# Substitutions in a nanobody designed against a YlxR family protein

The target is a YlxR family protein from the Terrabacteria group. Its binding site is a mostly helical surface in the C-terminal half of the sequence shown.

Target sequence: MRNNKIPMRSCVGCREKKEKKDLLRIVRTPDMEIKIDPKGKAPGRGAYLCKKEECLHKAIKNKNLSRALEMELSDDLIVELNNQVLKHE

Starting nanobody (VHH) sequence: QLQLVESGGGLVQAGGSLRLSCTASGSTTSMGWFRQGPGKEREFVAYIVILFGLTYYADSVKGRFTISRDNAKNTLYLQMNSLKSEDTAVYYCAAFLRRGGRYYEVWGKGTRVTVSS

The predicted pose of the binder on its target:
Amino acid sequence: MRNNKIPMRSCVGCREKKEKKDLLRIVRTPDMEIKIDPKGKAPGRGAYLCKKEECLHKAIKNKNLSRALEMELSDDLIVELNNQVLKHE
Amino acid sequence: QLQLVESGGGLVQAGGSLRLSCTASGSTTSMGWFRQGPGKEREFVAYIVILFGLTYYADSVKGRFTISRDNAKNTLYLQMNSLKSEDTAVYYCAAFLRRGGRYYEVWGKGTRVTVSS
Repeated sequence: MRNNKIPMRSCVGCREKKEKKDLLRIVRTPDMEIKIDPKGKAPGRGAYLCKKEECLHKAIKNKNLSRALEMELSDDLIVELNNQVLKHE
Repeated sequence: QLQLVESGGGLVQAGGSLRLSCTASGSTTSMGWFRQGPGKEREFVAYIVILFGLTYYADSVKGRFTISRDNAKNTLYLQMNSLKSEDTAVYYCAAFLRRGGRYYEVWGKGTRVTVSS
């Protein structure tokens, strides 16, 4: 009973710790492409966000998302990410 | 239901300017301009996150196009300067929002822009 672990991650926007299943994973793949990873299984360097526009834009404005992924975000990608956040809320 | 009505398309010479307008019948959270050229897939042009005043542009239009919004008129604009023949397309206004727990993509009918050399 006490050995149950619920995987938790911090949102790079608001910095709150939440269950991994309630977060959207953004991944930089080994091919140096950034994409959305809804299942959380894609290889690469990941960052997690609440499924809210506010958290995405906090993470972009403070450069936390680009820093976590160690890669600059193109405007095309930011627009796609915003639409995916709206879809998954 | 949210409706989007575009206007301002037309024929313009290369190097010229044109301003597109899109009037929304209700509140929106994110809006953008997309375009579809002859024989091409629809592509992103410009996008605004209204609540935060953040704007984004496709690389091909940066420095030439400006997206803006008049909140009092519920109107989205696209100012297009230094137009090139490659900008010839049907331009669509779109809105992306959640309402009543549902995600919506709303698209206008489009306005045609032709850039002649």

The site includes acidic residues (Glu53, Glu54, Asp75, Asp76), hydrophobic ones (Ile60, Ile78, Val79, Leu86), and His57, Asn82, Asn83 and Lys87, with Glu89 in a loop. Both chains are numbered sequentially, without an antibody numbering scheme. All structures and binding effects described here are computed, not measured. Each design is compared with the parent sequence, the best one so far, and every substitution is in the nanobody.

Design 1. Ser30 to Gly removes a side chain that hydrogen-bonds to target Glu53 and Asn82, and Leu51 to Arg replaces one with no lasting contact. Predicted affinity rises, and this becomes the parent sequence. Gly30 makes no stable contact, while Arg51 lies against target Glu53 and forms a salt bridge with Glu54. A positive charge plausibly suits this acidic patch, although neither substitution is tested alone.

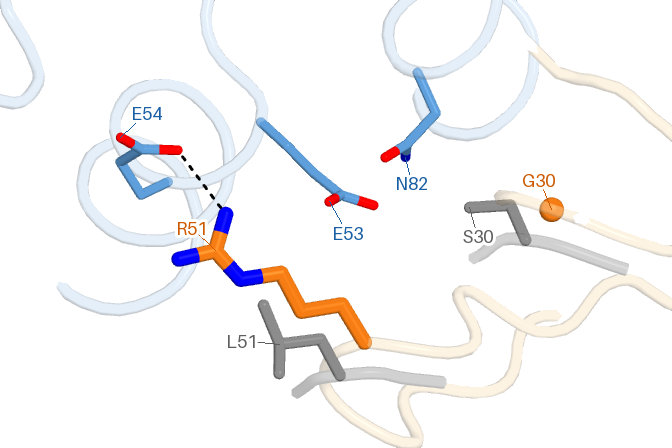
Ser30 to Gly and Leu51 to Arg near target Glu53, Glu54 and Asn82, with old side chains gray, new ones orange and target residues blue. In every panel, a dashed line is a polar contact in that particular model; the description keeps to bonds found in a majority of the models.

Design 2. Phe96 to Trp enlarges a ring that rests on target Asn83. Predicted affinity is essentially unchanged, so Phe96 stays. Tryptophan meets the same asparagine, suggesting that the extra bulk fits but adds little.

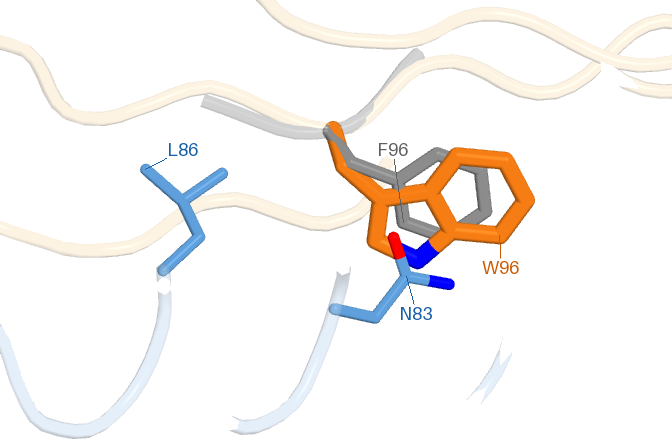
Phe96 to Trp beside target Asn83 and Leu86.

Design 3. Tyr47 to Ile is combined with Arg51 to Lys. The tyrosine touches target Val79 and hydrogen-bonds to Asn83; the arginine engages Glu53 and Glu54. Predicted affinity falls sharply, and both are discarded. The nanobody cannot be placed reliably, so new contacts are unknown. Lysine keeps the charge whereas isoleucine loses both ring and hydroxyl, making position 47 the likelier, though unproven, cause.

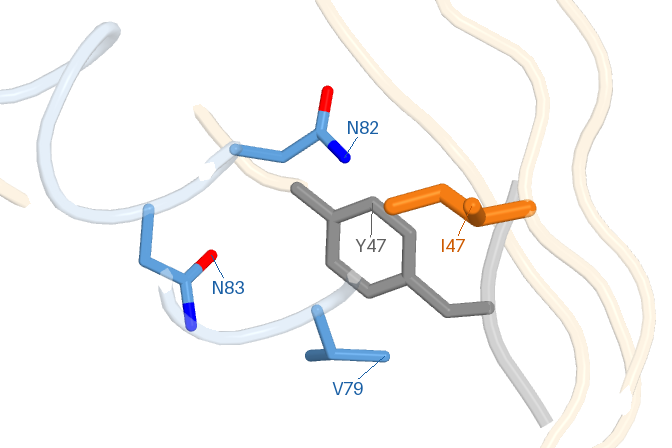
Tyr47 to Ile with target Val79, Asn82 and Asn83.

Design 4. Thr29 to Asn and Leu97 to Phe alter two neighbors of target Leu86, which the threonine packs against and the leucine only grazes. The pair is computed to be favorable and is carried forward. Asn29 still meets Leu86, Phe97 has no persistent contact, and nanobody Tyr56 now leans on target His57. These small shifts do not clearly explain the gain.

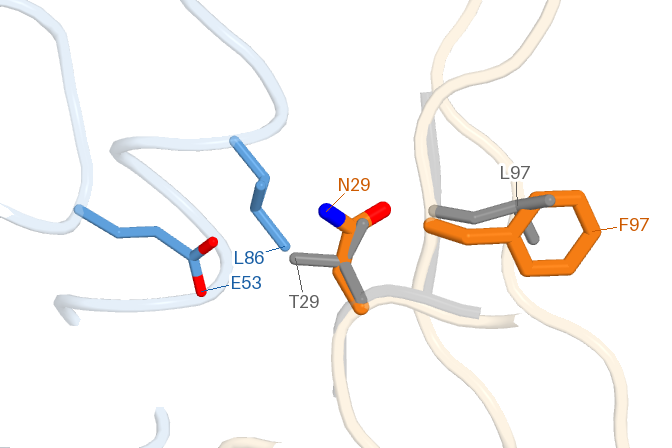
Thr29 to Asn and Leu97 to Phe near target Glu53 and Leu86.

Design 5. Leu54 to Phe and Phe96 to Leu change residues that contact target His57 and Asn83, respectively. Together they are expected to reduce affinity, and neither is kept. Phe54 reaches target Lys61 as well as His57, and Leu96 still touches Asn83, but nanobody Tyr47 loses its hydrogen bond to that asparagine. Either substitution could be responsible.

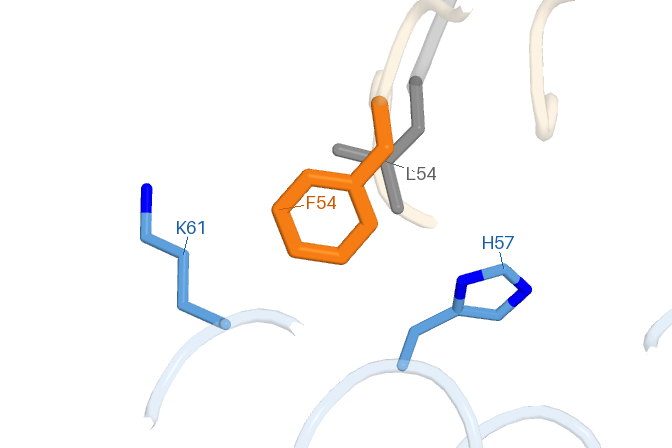
Leu54 to Phe beside target His57 and Lys61.

Design 6. Phe96 to Leu is now made alone, removing the ring next to target Asn83. Predicted affinity falls, so the parent sequence stands. Leucine retains the contact, but the tolerance for tryptophan suggests that a flat aromatic face fits the asparagine amide better than a branched chain does.

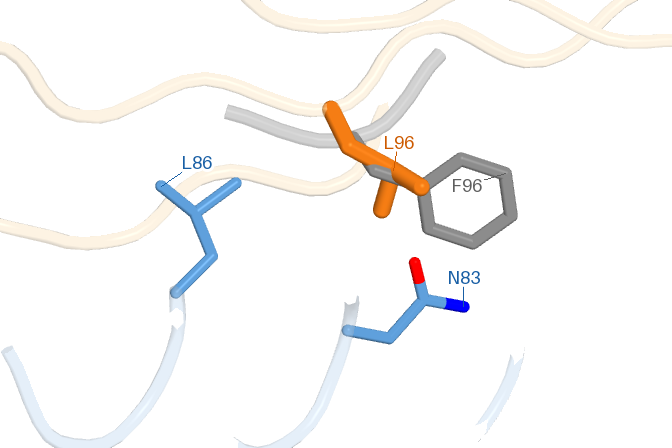
Phe96 to Leu with target Asn83 and Leu86.

Design 7. Leu54 to His accompanies Tyr56 to Arg. Leu54 touches target His57, while Tyr56 hydrogen-bonds to His57 and packs against it, Asp75, Ile78 and Val79. The combination is computed to be neutral and is not adopted. His54 hydrogen-bonds to His57; Arg56 leaves that histidine, keeps the other contacts and forms a salt bridge with Asp75. The new polar interactions may simply offset those lost.

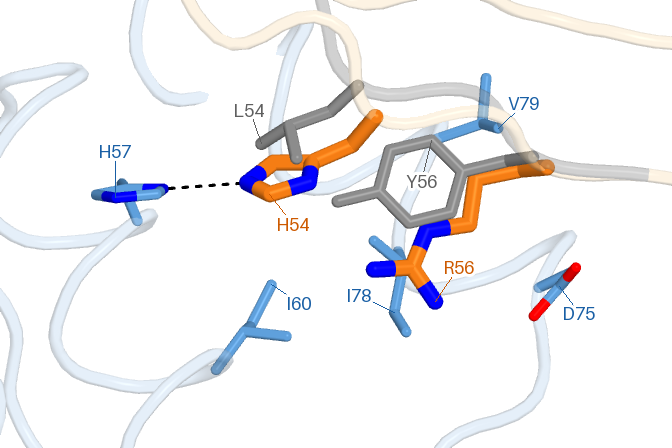
Leu54 to His and Tyr56 to Arg among target His57, Ile60, Asp75, Ile78 and Val79.

Design 8. Thr55 to Lys adds a charge at a position with no regular target contact. Predicted affinity holds level, and Thr55 remains. The lysine finds no partner either, which probably explains its lack of effect.

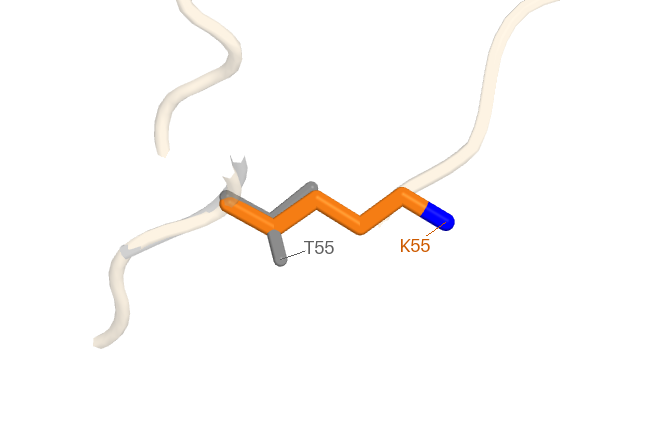
Thr55 to Lys, with no target residue near enough to be shown.

Design 9. Leu54 to Asp puts a short acidic side chain where leucine rests against target His57. The substitution is expected to enhance affinity and enters the parent sequence. Asp54 hydrogen-bonds to His57. Nanobody Asn29 and Arg98 gain hydrogen bonds to target Glu53 and the Glu89 backbone, respectively, while Tyr56 and Arg98 give up some packing. A small polar group appears to suit the histidine's surroundings better than a hydrophobic one.

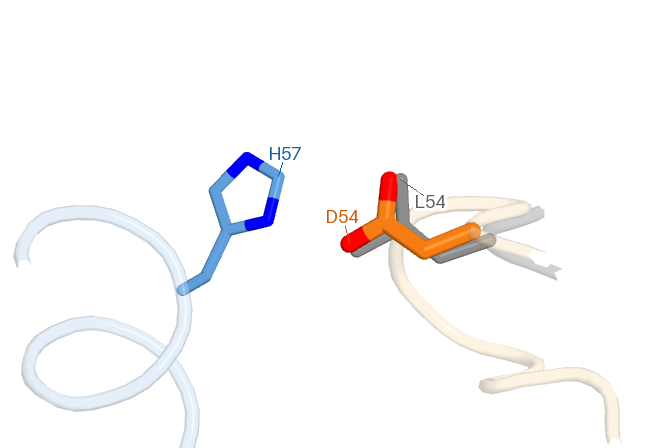
Leu54 to Asp beside target His57.

Design 10. Phe52 to Tyr adds a hydroxyl to a ring lying across target Glu53, Glu54 and His57, and Asp54 to Ser replaces a hydrogen-bonding partner of His57. Predicted affinity is about the same, and the parent sequence is retained. Tyr52 no longer touches Glu54, nanobody Arg51 loses its salt bridge, and Ser54 only brushes His57. Neither that bridge nor the aspartate's hydrogen bond seems indispensable.

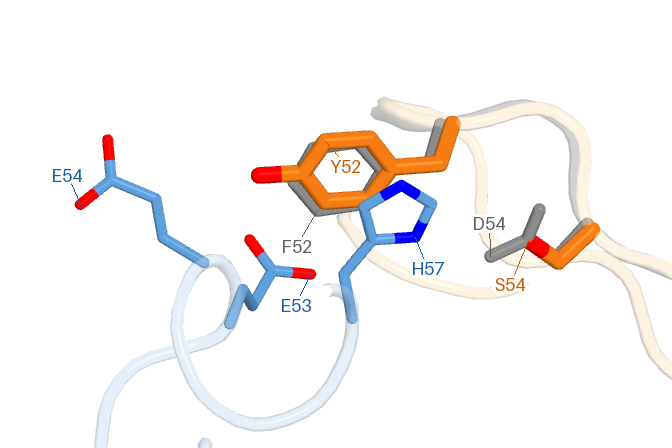
Phe52 to Tyr and Asp54 to Ser near target Glu53, Glu54 and His57.

Design 11. Asn29 to Tyr is paired with Tyr103 to Arg. Asn29 hydrogen-bonds to target Glu53 and touches Leu86; Tyr103 covers Leu86 and Lys87. The result is computed to be strongly unfavorable and is set aside. Tyr29 trades the Glu53 bond for one to Asn83, Arg103 also shifts to Asn83, and nanobody Phe96 loses its contact there. Crowding around Asn83 and lost aromatic packing may both contribute.

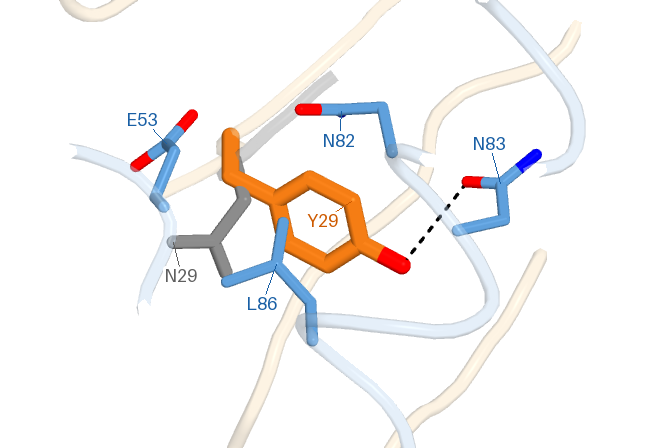
Asn29 to Tyr with target Glu53, Asn82, Asn83 and Leu86.

Design 12. Phe52 to Tyr, at the ring spanning target Glu53, Glu54 and His57, comes with Phe97 to Leu, at a residue that skims Leu86. No appreciable change in affinity is predicted, and neither is kept. Tyr52 and nanobody Arg51 again lose Glu54, while Leu97 remains marginal. The apparent indifference of position 97 hints that Asn29 matters more in design 4.

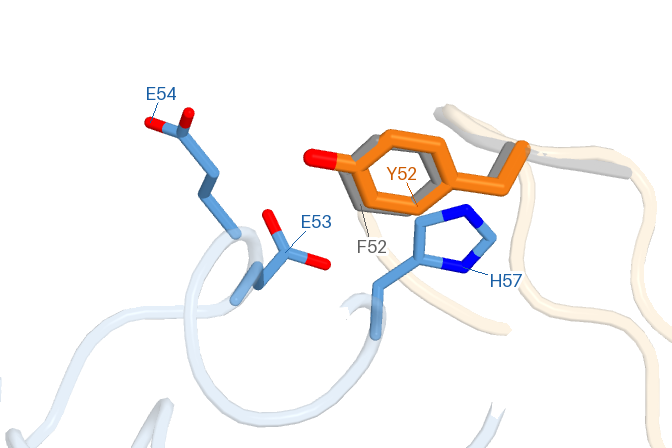
Phe52 to Tyr beside target Glu53, Glu54 and His57.

Design 13. Phe52 to Met removes the ring from target Glu53, Glu54 and His57, and Asp54 to Leu removes a hydrogen bond to His57. Predicted affinity falls, leaving the parent sequence in place. Met52 reaches all three residues and Leu54 packs against His57, but the hydrogen bonds gained in design 9 disappear. Undoing that substitution could account for the loss, so methionine's own effect is uncertain.

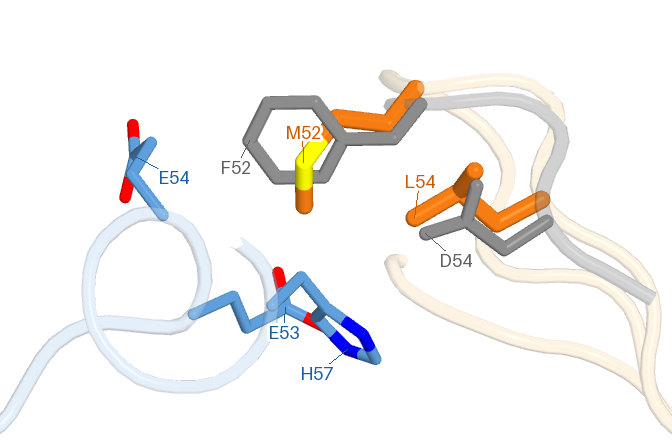
Phe52 to Met and Asp54 to Leu with target Glu53, Glu54 and His57.

Design 14. Val49 to Phe enlarges a residue that scarcely reaches target Glu53 and Asn82. Arg98 to Lys alters one that touches target Glu89 and hydrogen-bonds to the backbone of Leu86, Lys87 and Glu89. The pair is computed to be unfavorable and is dropped. Lys98 keeps the backbone bonds, Phe49 presses on Asn82, and nanobody Tyr47 switches its hydrogen bond from Asn83 to Asn82. The added bulk may disturb the tyrosine.

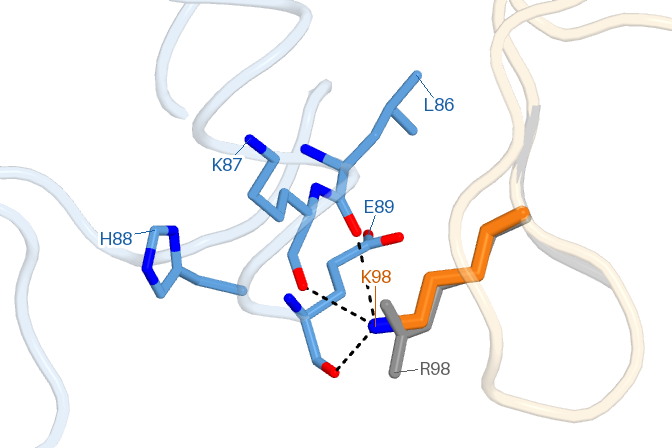
Arg98 to Lys near target Leu86, Lys87, His88 and Glu89.

Design 15. Arg98 to Lys, at the same stretch of target backbone, is joined by Tyr104 to Asn, at a position without a consistent contact. Affinity is expected to stay much the same, and the parent sequence is unchanged. Lys98 preserves the backbone bonds and Asn104 has no partner. Either basic side chain seems adequate, which points toward Phe49 as the liability in design 14.

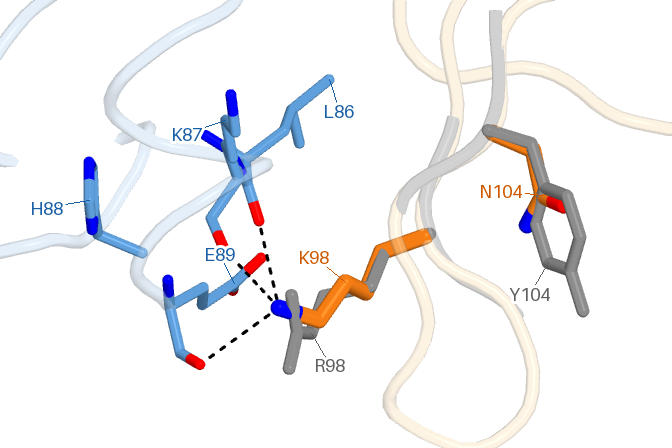
Arg98 to Lys and Tyr104 to Asn with target Leu86, Lys87, His88 and Glu89.

Design 16. Phe52 to Lys places a positive charge where the ring meets target Glu53, Glu54 and His57. This is expected to reduce affinity, so Phe52 stays. Lys52 touches only His57, and nanobody Asn29 loses its bond to Glu53. Despite the nearby acids, the position appears to need a broad packing surface more than a complementary charge.

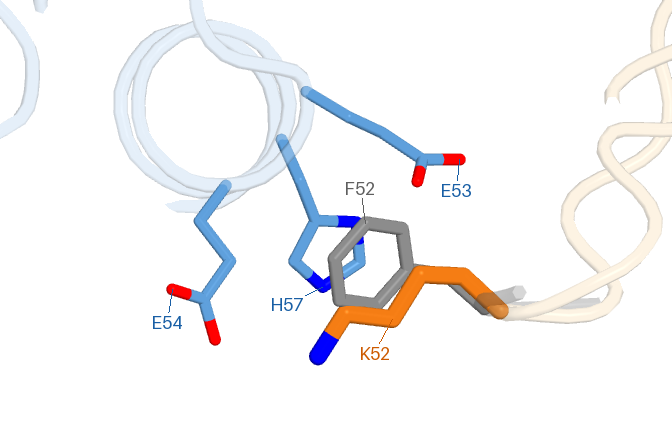
Phe52 to Lys beside target Glu53, Glu54 and His57.

Design 17. Val49 to Asn changes a residue in slight contact with target Glu53 and Asn82, while Asp54 to Ser changes one bonded to His57. The computed effect is neutral, and neither is carried forward. Asn49 hydrogen-bonds to both neighbors, but Ser54 hardly reaches His57 and nanobody Tyr47 loses its bond to target Asn83. Gains and losses may cancel.

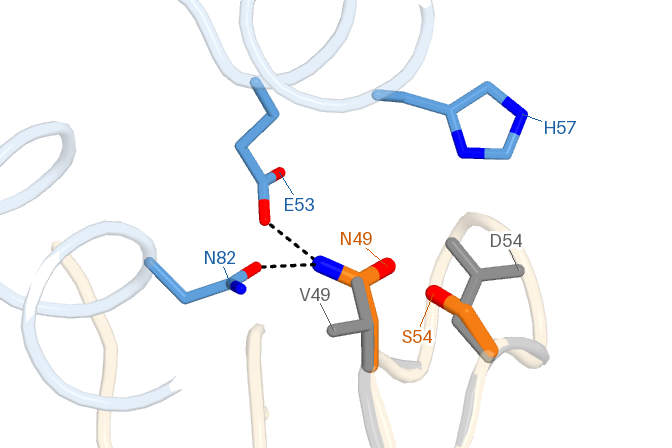
Val49 to Asn and Asp54 to Ser near target Glu53, His57 and Asn82.

Design 18. Gly30 to Ala adds a methyl group where there is no stable contact, and Asp54 to Ser again replaces the partner of target His57. Predicted affinity shows no clear change, and the parent sequence stands. Ala30 grazes target Asn82 and Ser54 grazes His57, while nanobody Tyr47 gains a hydrogen bond to Asn82. Both positions seem to accept these small residues.

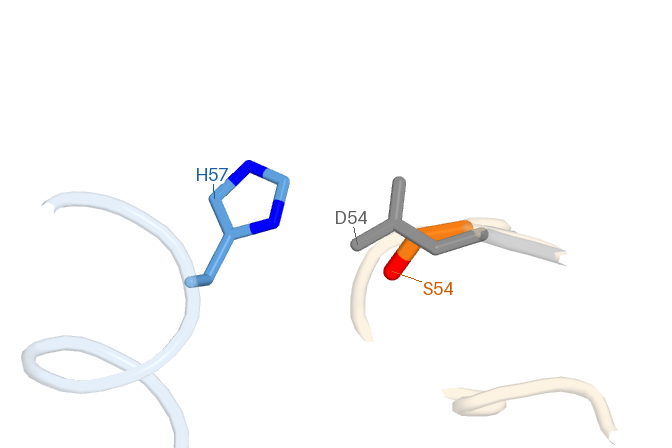
Asp54 to Ser beside target His57.

The best sequence overall is design 9, which carries Thr29 to Asn, Ser30 to Gly, Leu51 to Arg, Leu54 to Asp and Leu97 to Phe. Its predicted affinity is far above that of the starting nanobody, and its interface is modeled with confidence.

Final sequence: QLQLVESGGGLVQAGGSLRLSCTASGSTNGMGWFRQGPGKEREFVAYIVIRFGDTYYADSVKGRFTISRDNAKNTLYLQMNSLKSEDTAVYYCAAFFRRGGRYYEVWGKGTRVTVSS

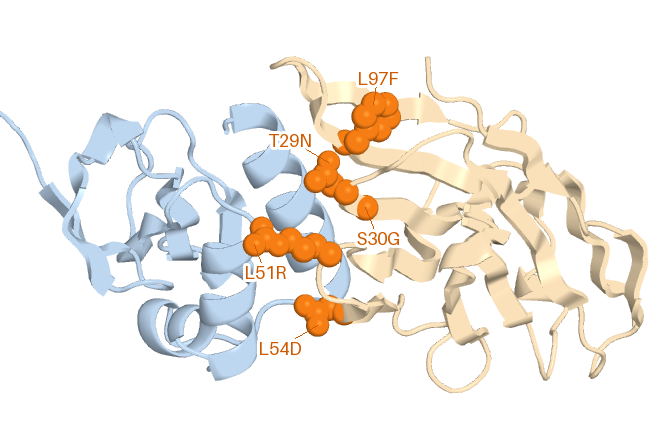
The final complex, with the target pale blue, the nanobody pale orange and side chains that differ from the start as orange spheres.

Against this target, the predictions favor aromatic packing bordered by polar contacts. Nanobody Phe44, Tyr47 and Tyr56 gather around target Val79, with Tyr47 also bonding to Asn83, while nanobody Lys62 and a backbone hydrogen bond from Tyr57 hold target Asp75. Further rings at nanobody positions 52, 96 and 103 cover target Glu53, Glu54 and His57, then Asn83, then Leu86 and Lys87. Single substitutions support the rings at 52 and 96; positions 47, 56 and 103 change only in pairs, and 44, 57 and 62 are untested.

Around this core, the predictions favor a small polar residue at 54 facing target His57, arginine or lysine at 98 to bond with the target's C-terminal backbone, and Asn29, a small residue at 30 and Arg51 near the acidic patch. They disfavor leucine at 54 or 96, lysine at 52 and, probably, a bulky ring at 49. The largest predicted losses come from replacing Tyr47 together with Arg51, and Asn29 together with Tyr103.